An exposed phenylalanine, on a loop near the start of the target's chain, is the landmark of this binding site. The target is a bacterial cupin type-2 domain-containing protein, and the binder is a 71-residue minibinder with three helices. Nothing here is measured in a lab: the structures and the effect of each change are computed predictions.

Target sequence: MKKVNYRDIRPFPVDRPDASGVAARLLISRADGAPNFSMRMFELEPGGYTPRHSHPYEHLVFVLEGEGEVLLGGAFRPLAPGDAVFVPPDGEHQFRNTGGGTLRFLCLVPNASAVSDPLK

Starting binder sequence: ETELEREAREMIEHYEERREEFRGYSRSFQELAELAAESAAAFLRAAERGDGGEAGDRFLRVYDLFIAVQF

Folding the sequences together gives this model.
Amino acid sequence: MKKVNYRDIRPFPVDRPDASGVAARLLISRADGAPNFSMRMFELEPGGYTPRHSHPYEHLVFVLEGEGEVLLGGAFRPLAPGDAVFVPPDGEHQFRNTGGGTLRFLCLVPNASAVSDPLK
Amino acid sequence: ETELEREAREMIEHYEERREEFRGYSRSFQELAELAAESAAAFLRAAERGDGGEAGDRFLRVYDLFIAVQF
Repeated sequence: MKKVNYRDIRPFPVDRPDASGVAARLLISRADGAPNFSMRMFELEPGGYTPRHSHPYEHLVFVLEGEGEVLLGGAFRPLAPGDAVFVPPDGEHQFRNTGGGTLRFLCLVPNASAVSDPLK
Repeated sequence: ETELEREAREMIEHYEERREEFRGYSRSFQELAELAAESAAAFLRAAERGDGGEAGDRFLRVYDLFIAVQF
């Protein structure tokens, strides 16, 4: 079993051409013995954004703090602390920090073993 | 073949197919992608010997991180 504070897990920068100012903390995953879900924390700097893309699996998101917006169904929707976001399989999405502080949200996805094309 | 062995093979193929694209990414991303492919290969070699447990755990940790940074 595992208990950890996210502040104690070092962030890894999401350094790719289609993202800016994003870091990921892998909180709990299959390597910890969790068979079905991966729990990640994402932190976006002011003006930061995640890739605009889709996957053949869902994302479950919970906003801990900050302000921003998410692309869902072709339109950006505002984000605030306490918001929950469901990104369905194949749903195009992108998160953006529109505030002056860190946008921090929890993101749960199925483990790679539960999806048909985890590297796409 | 186990599920993790299939995933390791897919990771190696993924890296080989996209290595030119990854040269346009950051150095830290390139290093993570390379480590994921290398640990996958090491795991597959160890698994052929019946000795894949520790190598599989190492591959899984790197692979989980690589998947996470895809977002």

That landmark, target Phe12, lies against binder Leu32, Leu65 and Val69. The binder's turn into helix 2 meets target Asp15 and Arg16, helix 3 passes target Ser29, Arg30, Ala31 and Leu119, and the binder's terminal Phe71 reaches target Phe42 and His53. Each trial alters the working design, meaning the best so far, and is compared with it. All substitutions are in the binder.

What does Ser26Gly do in the loop before helix 2? Predicted affinity increases, and the substitution is carried forward. Serine rests on target Asp15 and hydrogen-bonds to its backbone. Glycine makes a backbone-to-backbone bond there, and binder Ser28 gains contact with target Pro13. Having no side chain probably lets the two backbones fit more closely.

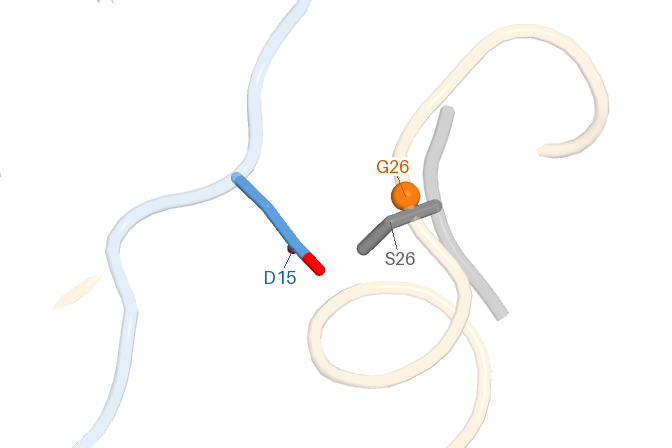
Ser26Gly beside target Asp15, with the old side chain in gray, the new in orange and target residues in blue. Here and below, any dashes link polar atoms that lie close in one sampled model; the description keeps to bonds found in a majority of the models.

How does Gly52Ala fare in helix 3? It ranks about level, so the working design stands. Alanine generally suits a helix better than glycine, but neither keeps any lasting contact with the target here.

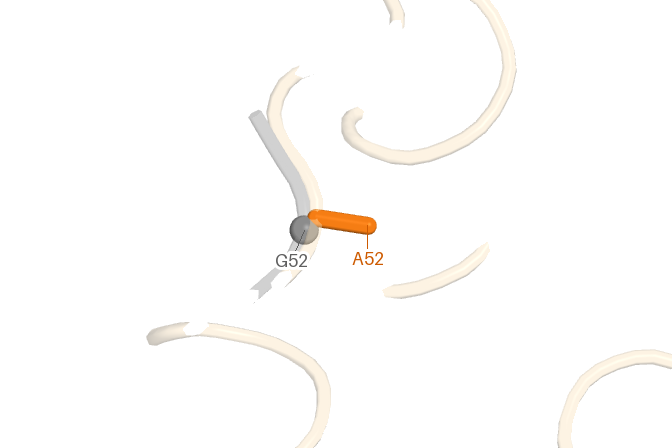
Gly52Ala, with no target residue near enough to be drawn.

What follows from Leu32His + Asp64Asn, in helices 2 and 3? The pair is predicted to diminish binding sharply and is dropped. Histidine still meets target Phe12. Asparagine stays against target Ser29 but loses the aspartate's hydrogen bonds to it and to the backbone of target Arg30 and Ala31. Binder Ser28 also leaves target Phe12, and binder Ile67 leaves target Leu119. The lost charge or the more polar partner for Phe12 could be responsible.

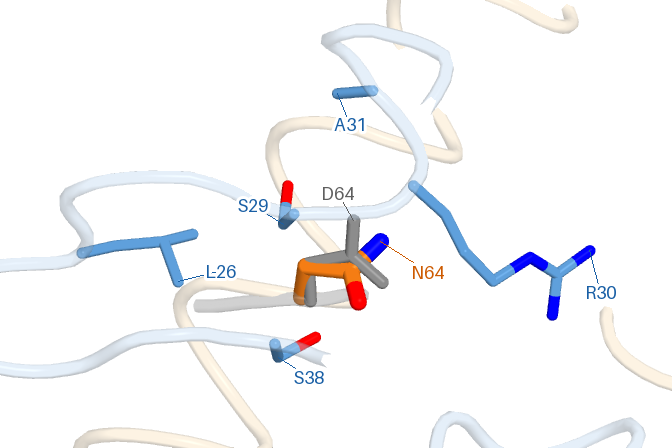
Asp64Asn with target Leu26, Ser29, Arg30, Ala31 and Ser38.

What happens with Gln70Phe + Phe71Ser at the binder's tip? Predicted affinity barely moves, and neither is kept. Phe70 retains the backbone bond to target Arg16 and adds packing on target Leu119. Ser71 gives up a pocket that includes target Phe42, Thr50, Pro51 and His53, and hydrogen-bonds to target Tyr57 instead. Gains and losses may be cancelling.

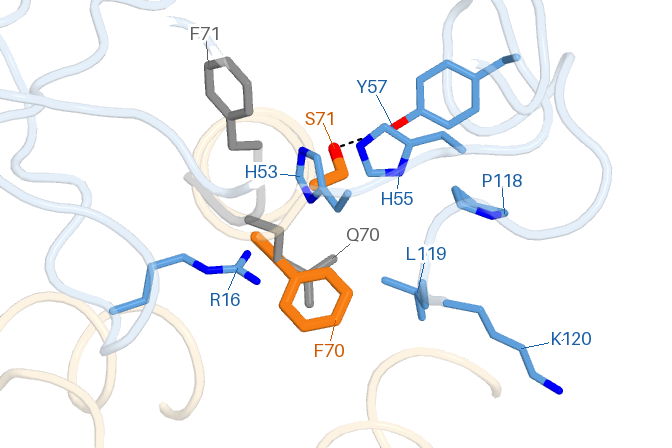
Gln70Phe + Phe71Ser with target Arg16, His53, His55, Tyr57 and Leu119.

How does Ser28His + Asp64Glu compare, in helices 2 and 3? It is expected to enhance affinity and becomes the working design. His28 keeps the serine's contacts with target Phe12, Pro13 and Asp15 and adds packing on Asp15. The longer Glu64 trades the aspartate's hydrogen bonds for a salt bridge with target Arg30. Both changes are plausible contributors, and this trial cannot separate them.

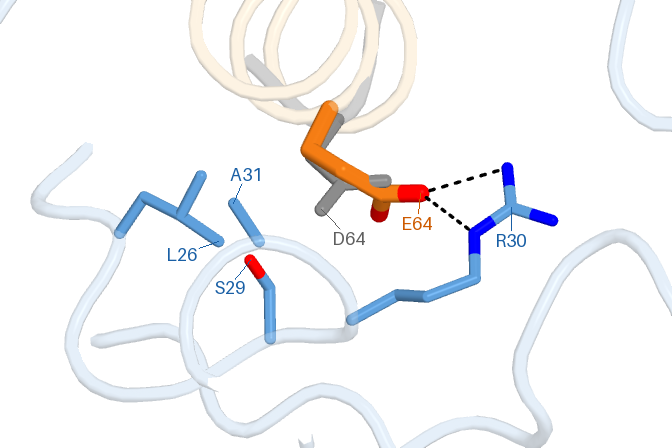
Asp64Glu with target Leu26, Ser29, Arg30 and Ala31.

What about Glu64Lys + Gln70Pro, both in helix 3? The variant ranks far lower and is set aside. It cannot be placed reliably on the target, so its contacts are unknown. Lysine would bring a positive charge toward target Arg30. Proline could distort the helix end, where Gln70 bonds to target Arg16 and Leu119.

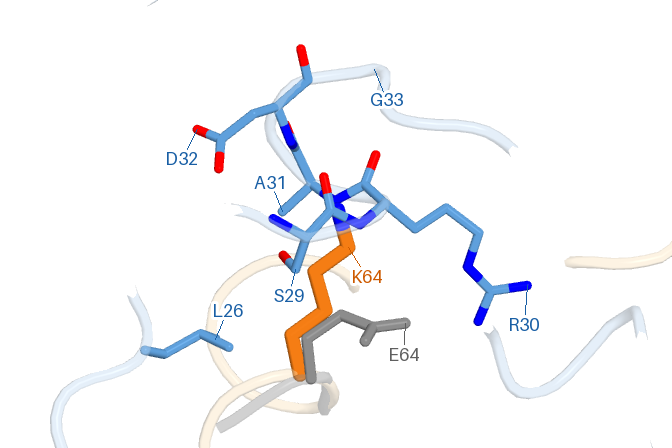
Glu64Lys, laid onto the earlier design's pose, with target Leu26, Ser29, Arg30 and Ala31.

What is the effect of Leu65Ala in helix 3? Predicted affinity is lower, so leucine stays. It packs against target Phe12 and Leu26, which alanine only grazes. Binder Ala68 picks up contact with target Phe12, but binder Leu32 loses it. This hydrophobic patch seems to need a side chain long enough to cover it.

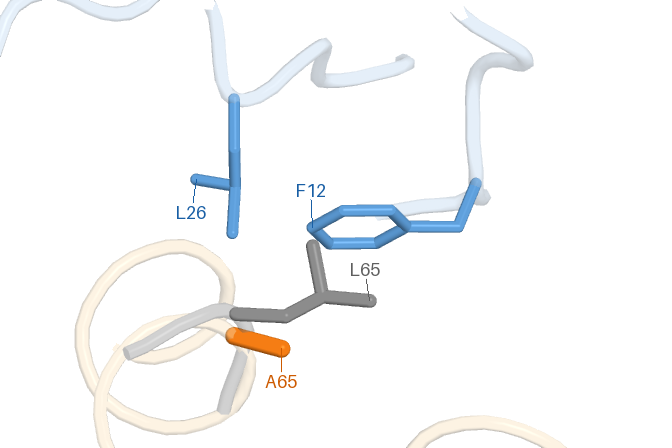
Leu65Ala with target Phe12 and Leu26.

Where does Glu3Arg + Ile67Leu, in helices 1 and 3, leave the design? Its rank is essentially unchanged, and the pair is not adopted. Glu3 only brushes target Ser113, whereas arginine lies against it and bonds to its backbone. Leu67 turns the isoleucine's glancing contact with target Pro118 into firmer packing. These added contacts bring no apparent benefit.

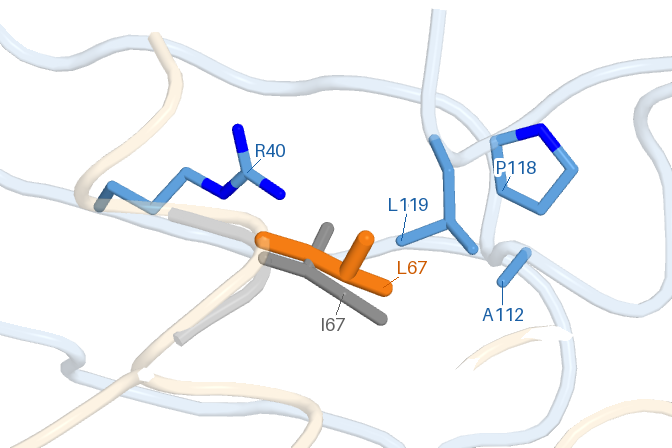
Ile67Leu with target Arg40, Ala112, Pro118 and Leu119.

What comes of Ile67Ala + Val69Ala in helix 3? Predicted affinity decreases steeply, and both are discarded. Ala67 loses light contacts with target Ala112, Pro118 and Leu119, while Ala69 keeps target Phe12 but no longer reaches target Val14. Binder Glu64 also swaps its salt bridge for hydrogen bonds. Less hydrophobic bulk may let the helix shift, though neither substitution is tested alone.

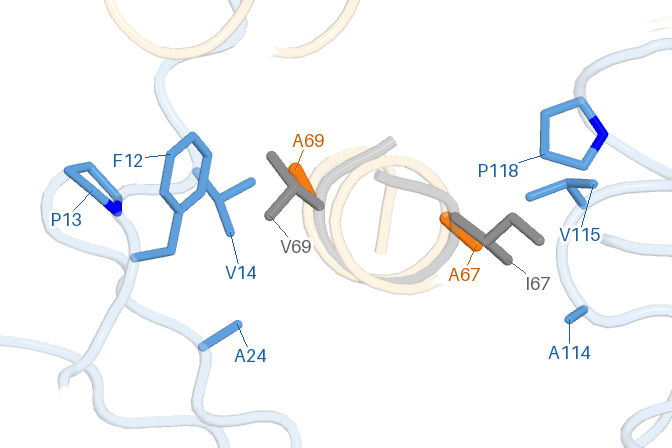
Ile67Ala + Val69Ala with target Phe12, Val14, Ala24, Val115 and Pro118.

How does Glu64Ile perform in helix 3? It is expected to reduce affinity greatly and is rejected. The glutamate pairs with target Arg30, which isoleucine cannot do, and no dependable binding arrangement emerges. This single change, together with the asparagine and lysine variants, suggests that the position wants a negative charge.

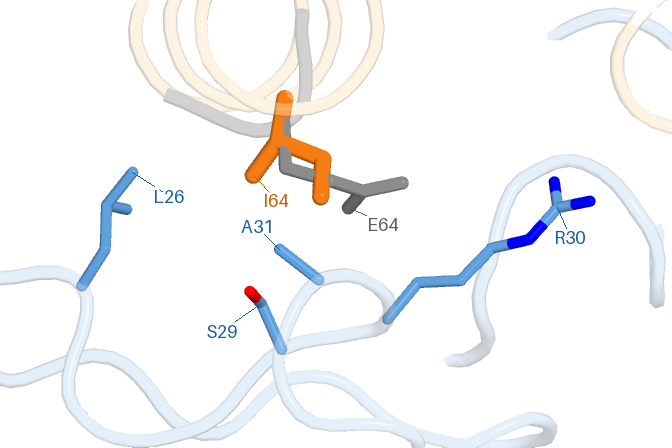
Glu64Ile with target Leu26, Ser29, Arg30 and Ala31.

What does Arg27Tyr + Phe29Glu do at the start of helix 2? Predicted affinity is much lower, leaving the working design as it is. Tyr27 loses the arginine's backbone bond to target Asp15. Glu29 replaces the ring's packing on target Arg16 with a salt bridge, but also sits close to the negative Asp15. Repulsion and the lost bond may outweigh the new ion pair.

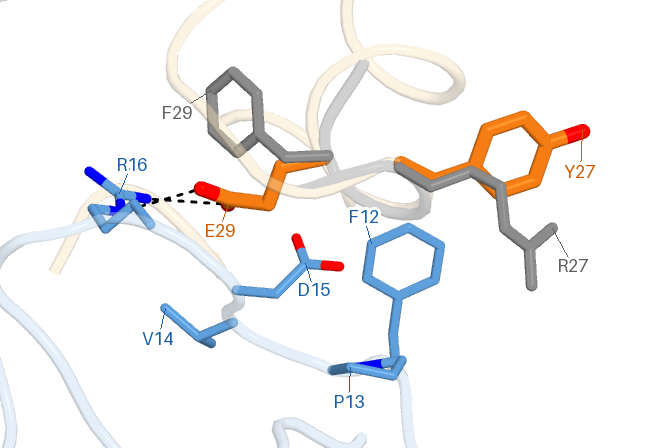
Arg27Tyr + Phe29Glu with target Phe12, Val14, Asp15 and Arg16.

What is the result of Glu17Arg + Phe71Ile, in helix 1 and at the tip? The pair is predicted to boost binding, and both join the working design. Position 17 has no steady target contact before or after. Ile71 sheds the ring's packing on target Val22 and His53, while keeping target Val14, Phe42, Thr50 and Pro51 and the backbone bonds to target His53 and His55. Binder Phe29 gains packing on target Asp15. Isoleucine may fit the pocket more easily, but an indirect effect of Arg17 remains possible.

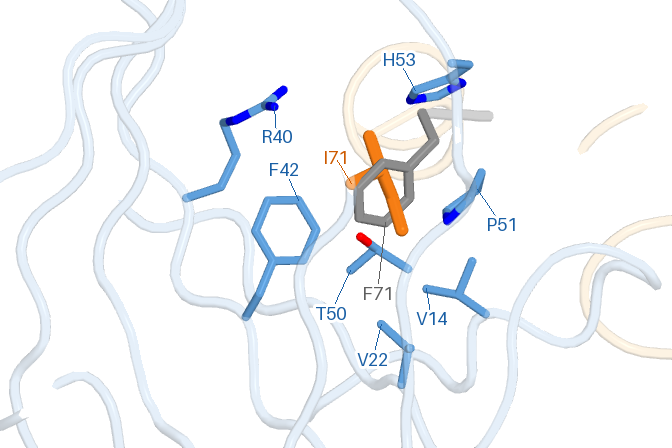
Phe71Ile with target Val14, Val22, Phe42, Thr50, Pro51 and His53.

How does the design respond to Arg61Phe in helix 3? Predicted affinity holds steady, and arginine is retained. Both side chains lean on target Ala31, so this contact seems indifferent to the choice between a charged chain and an aromatic ring.

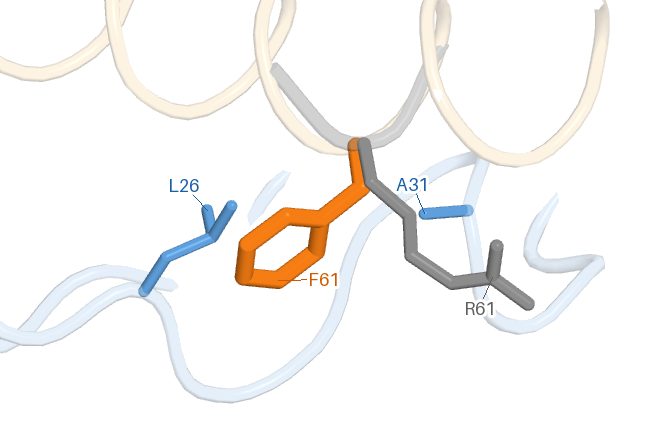
Arg61Phe with target Leu26 and Ala31.

What happens with His28Leu in helix 2? The design ranks much lower, so histidine remains. Leucine still covers target Phe12 and Pro13 but loses both the packing and the backbone bond with target Asp15. Backbone bonds from binder Phe29 to target Asp15 and from binder Val69 to target Arg16 go too. Serine and histidine both preserve this position's bond to Asp15, suggesting that a polar side chain helps seat the helix.

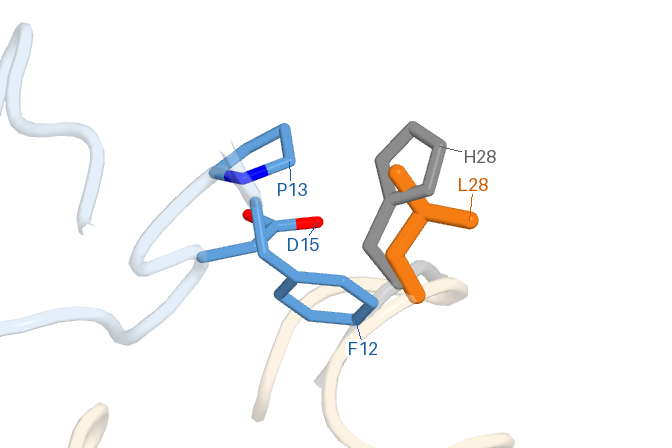
His28Leu with target Phe12, Pro13 and Asp15.

How does Gly26Glu + Gln70Arg fare, in the loop and helix 3? It is predicted to diminish binding heavily and is not kept. Arg70 adds hydrogen bonds to the backbone of target Pro118, Leu119 and Lys120. Glu26 rests on target Asp15 without the glycine's backbone bond, and binder Tyr25, Arg27 and His28 each lose a contact with that target loop. Crowding an acid against Asp15 is a plausible cause, though Arg70 may share responsibility.

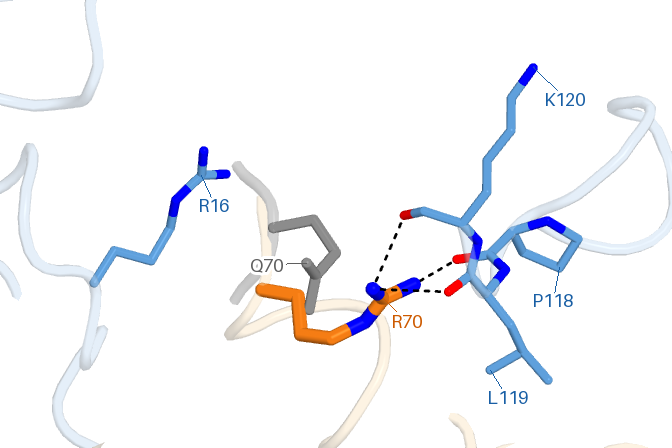
Gln70Arg with target Arg16, Pro118, Leu119 and Lys120.

What about Tyr25Glu + Tyr63Phe, in the loop and helix 3? Predicted affinity decreases markedly, and both tyrosines stay. Phe63 meets target Leu119 as tyrosine does. Glu25 forms a salt bridge with target Arg16 but gives up the ring's packing on it and on target Pro17, and binder Val69 loses its backbone bond to that arginine. The contacts point toward position 25, without excluding a role for the hydroxyl of Tyr63.

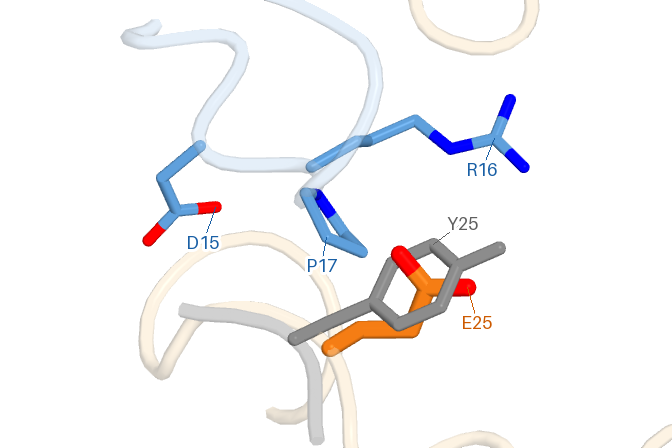
Tyr25Glu with target Asp15, Arg16 and Pro17.

What does Ile67Phe bring to helix 3? Predicted affinity is about the same, so isoleucine stays. It touches target Ala112, while the ring also reaches target Tyr57, Val109, Asn111 and Pro118. Binder Arg61 meanwhile loses target Ala31. The contacts do not explain why so much extra packing yields no gain.

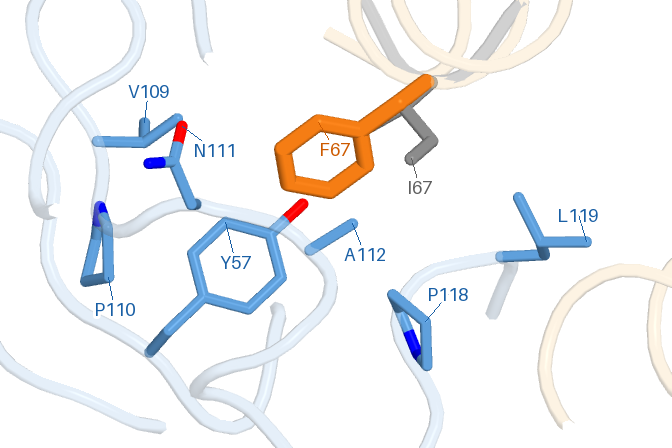
Ile67Phe with target Tyr57, Val109, Asn111, Ala112 and Pro118.

How does Glu10Ser + Tyr25Leu compare, in helix 1 and the loop? It is expected to reduce affinity substantially and is dropped. Position 10 only skims target Leu119 either way. Leu25 keeps target Pro17 but loses target Arg16, and binder Glu64 loses its salt bridge with target Arg30. Both replacements of Tyr25 remove its packing on Arg16, which suggests that the flat ring matters, although each comes with another substitution.

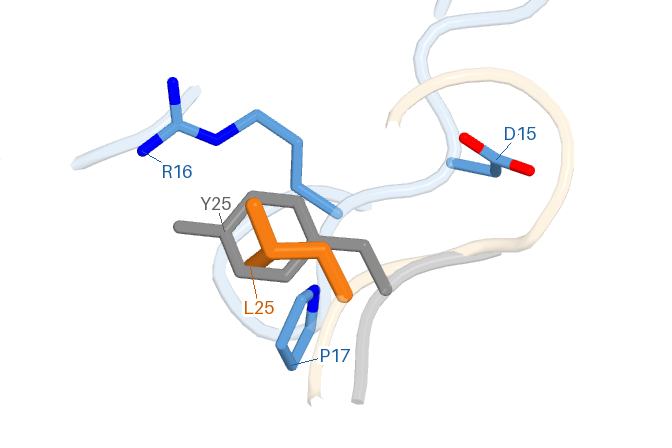
Tyr25Leu with target Asp15, Arg16 and Pro17.

The best design overall carries Glu17Arg + Ser26Gly + Ser28His + Asp64Glu + Phe71Ile. It ranks far higher than the start, and its interface is predicted with confidence.

Final binder sequence: ETELEREAREMIEHYERRREEFRGYGRHFQELAELAAESAAAFLRAAERGDGGEAGDRFLRVYELFIAVQI

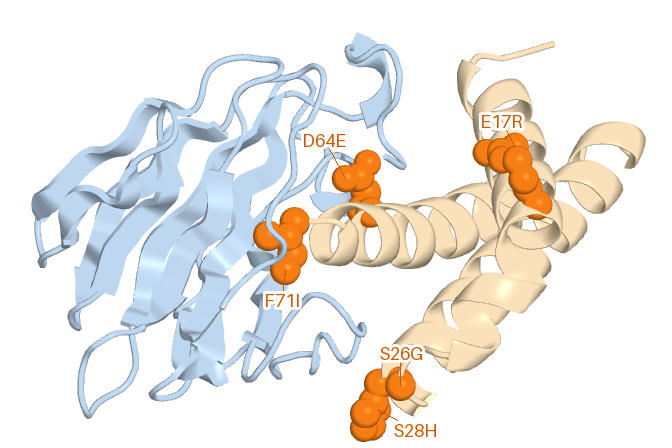
The final complex, with the target in pale blue, the binder in pale orange and side chains that differ from the start as orange spheres.

The predictions favor a binder that fits closely along the target loop from Phe12 to Pro17. Glycine at binder position 26 and histidine at 28 support a run of backbone bonds to target Asp15, while binder Tyr25 and Phe29 lay their rings against target Arg16. Acids at binder positions 25, 26 and 29 appear only in poorly ranked pairs, even when they form a salt bridge, and leucine at 28 is best avoided.

Along helix 3, the predictions favor an acid at binder position 64 facing target Arg30, with glutamate in the best design. They also favor substantial hydrophobic side chains around target Phe12, most clearly binder Leu65 and probably Leu32 and Val69, so trimming these or making them polar looks risky. Isoleucine at binder position 71 suits the modelled pocket by target Phe42, although its benefit is not separated from that of Arg17. Binder positions 52, 61 and 67 accept some variety, and extra contacts alone do not reliably raise predicted affinity.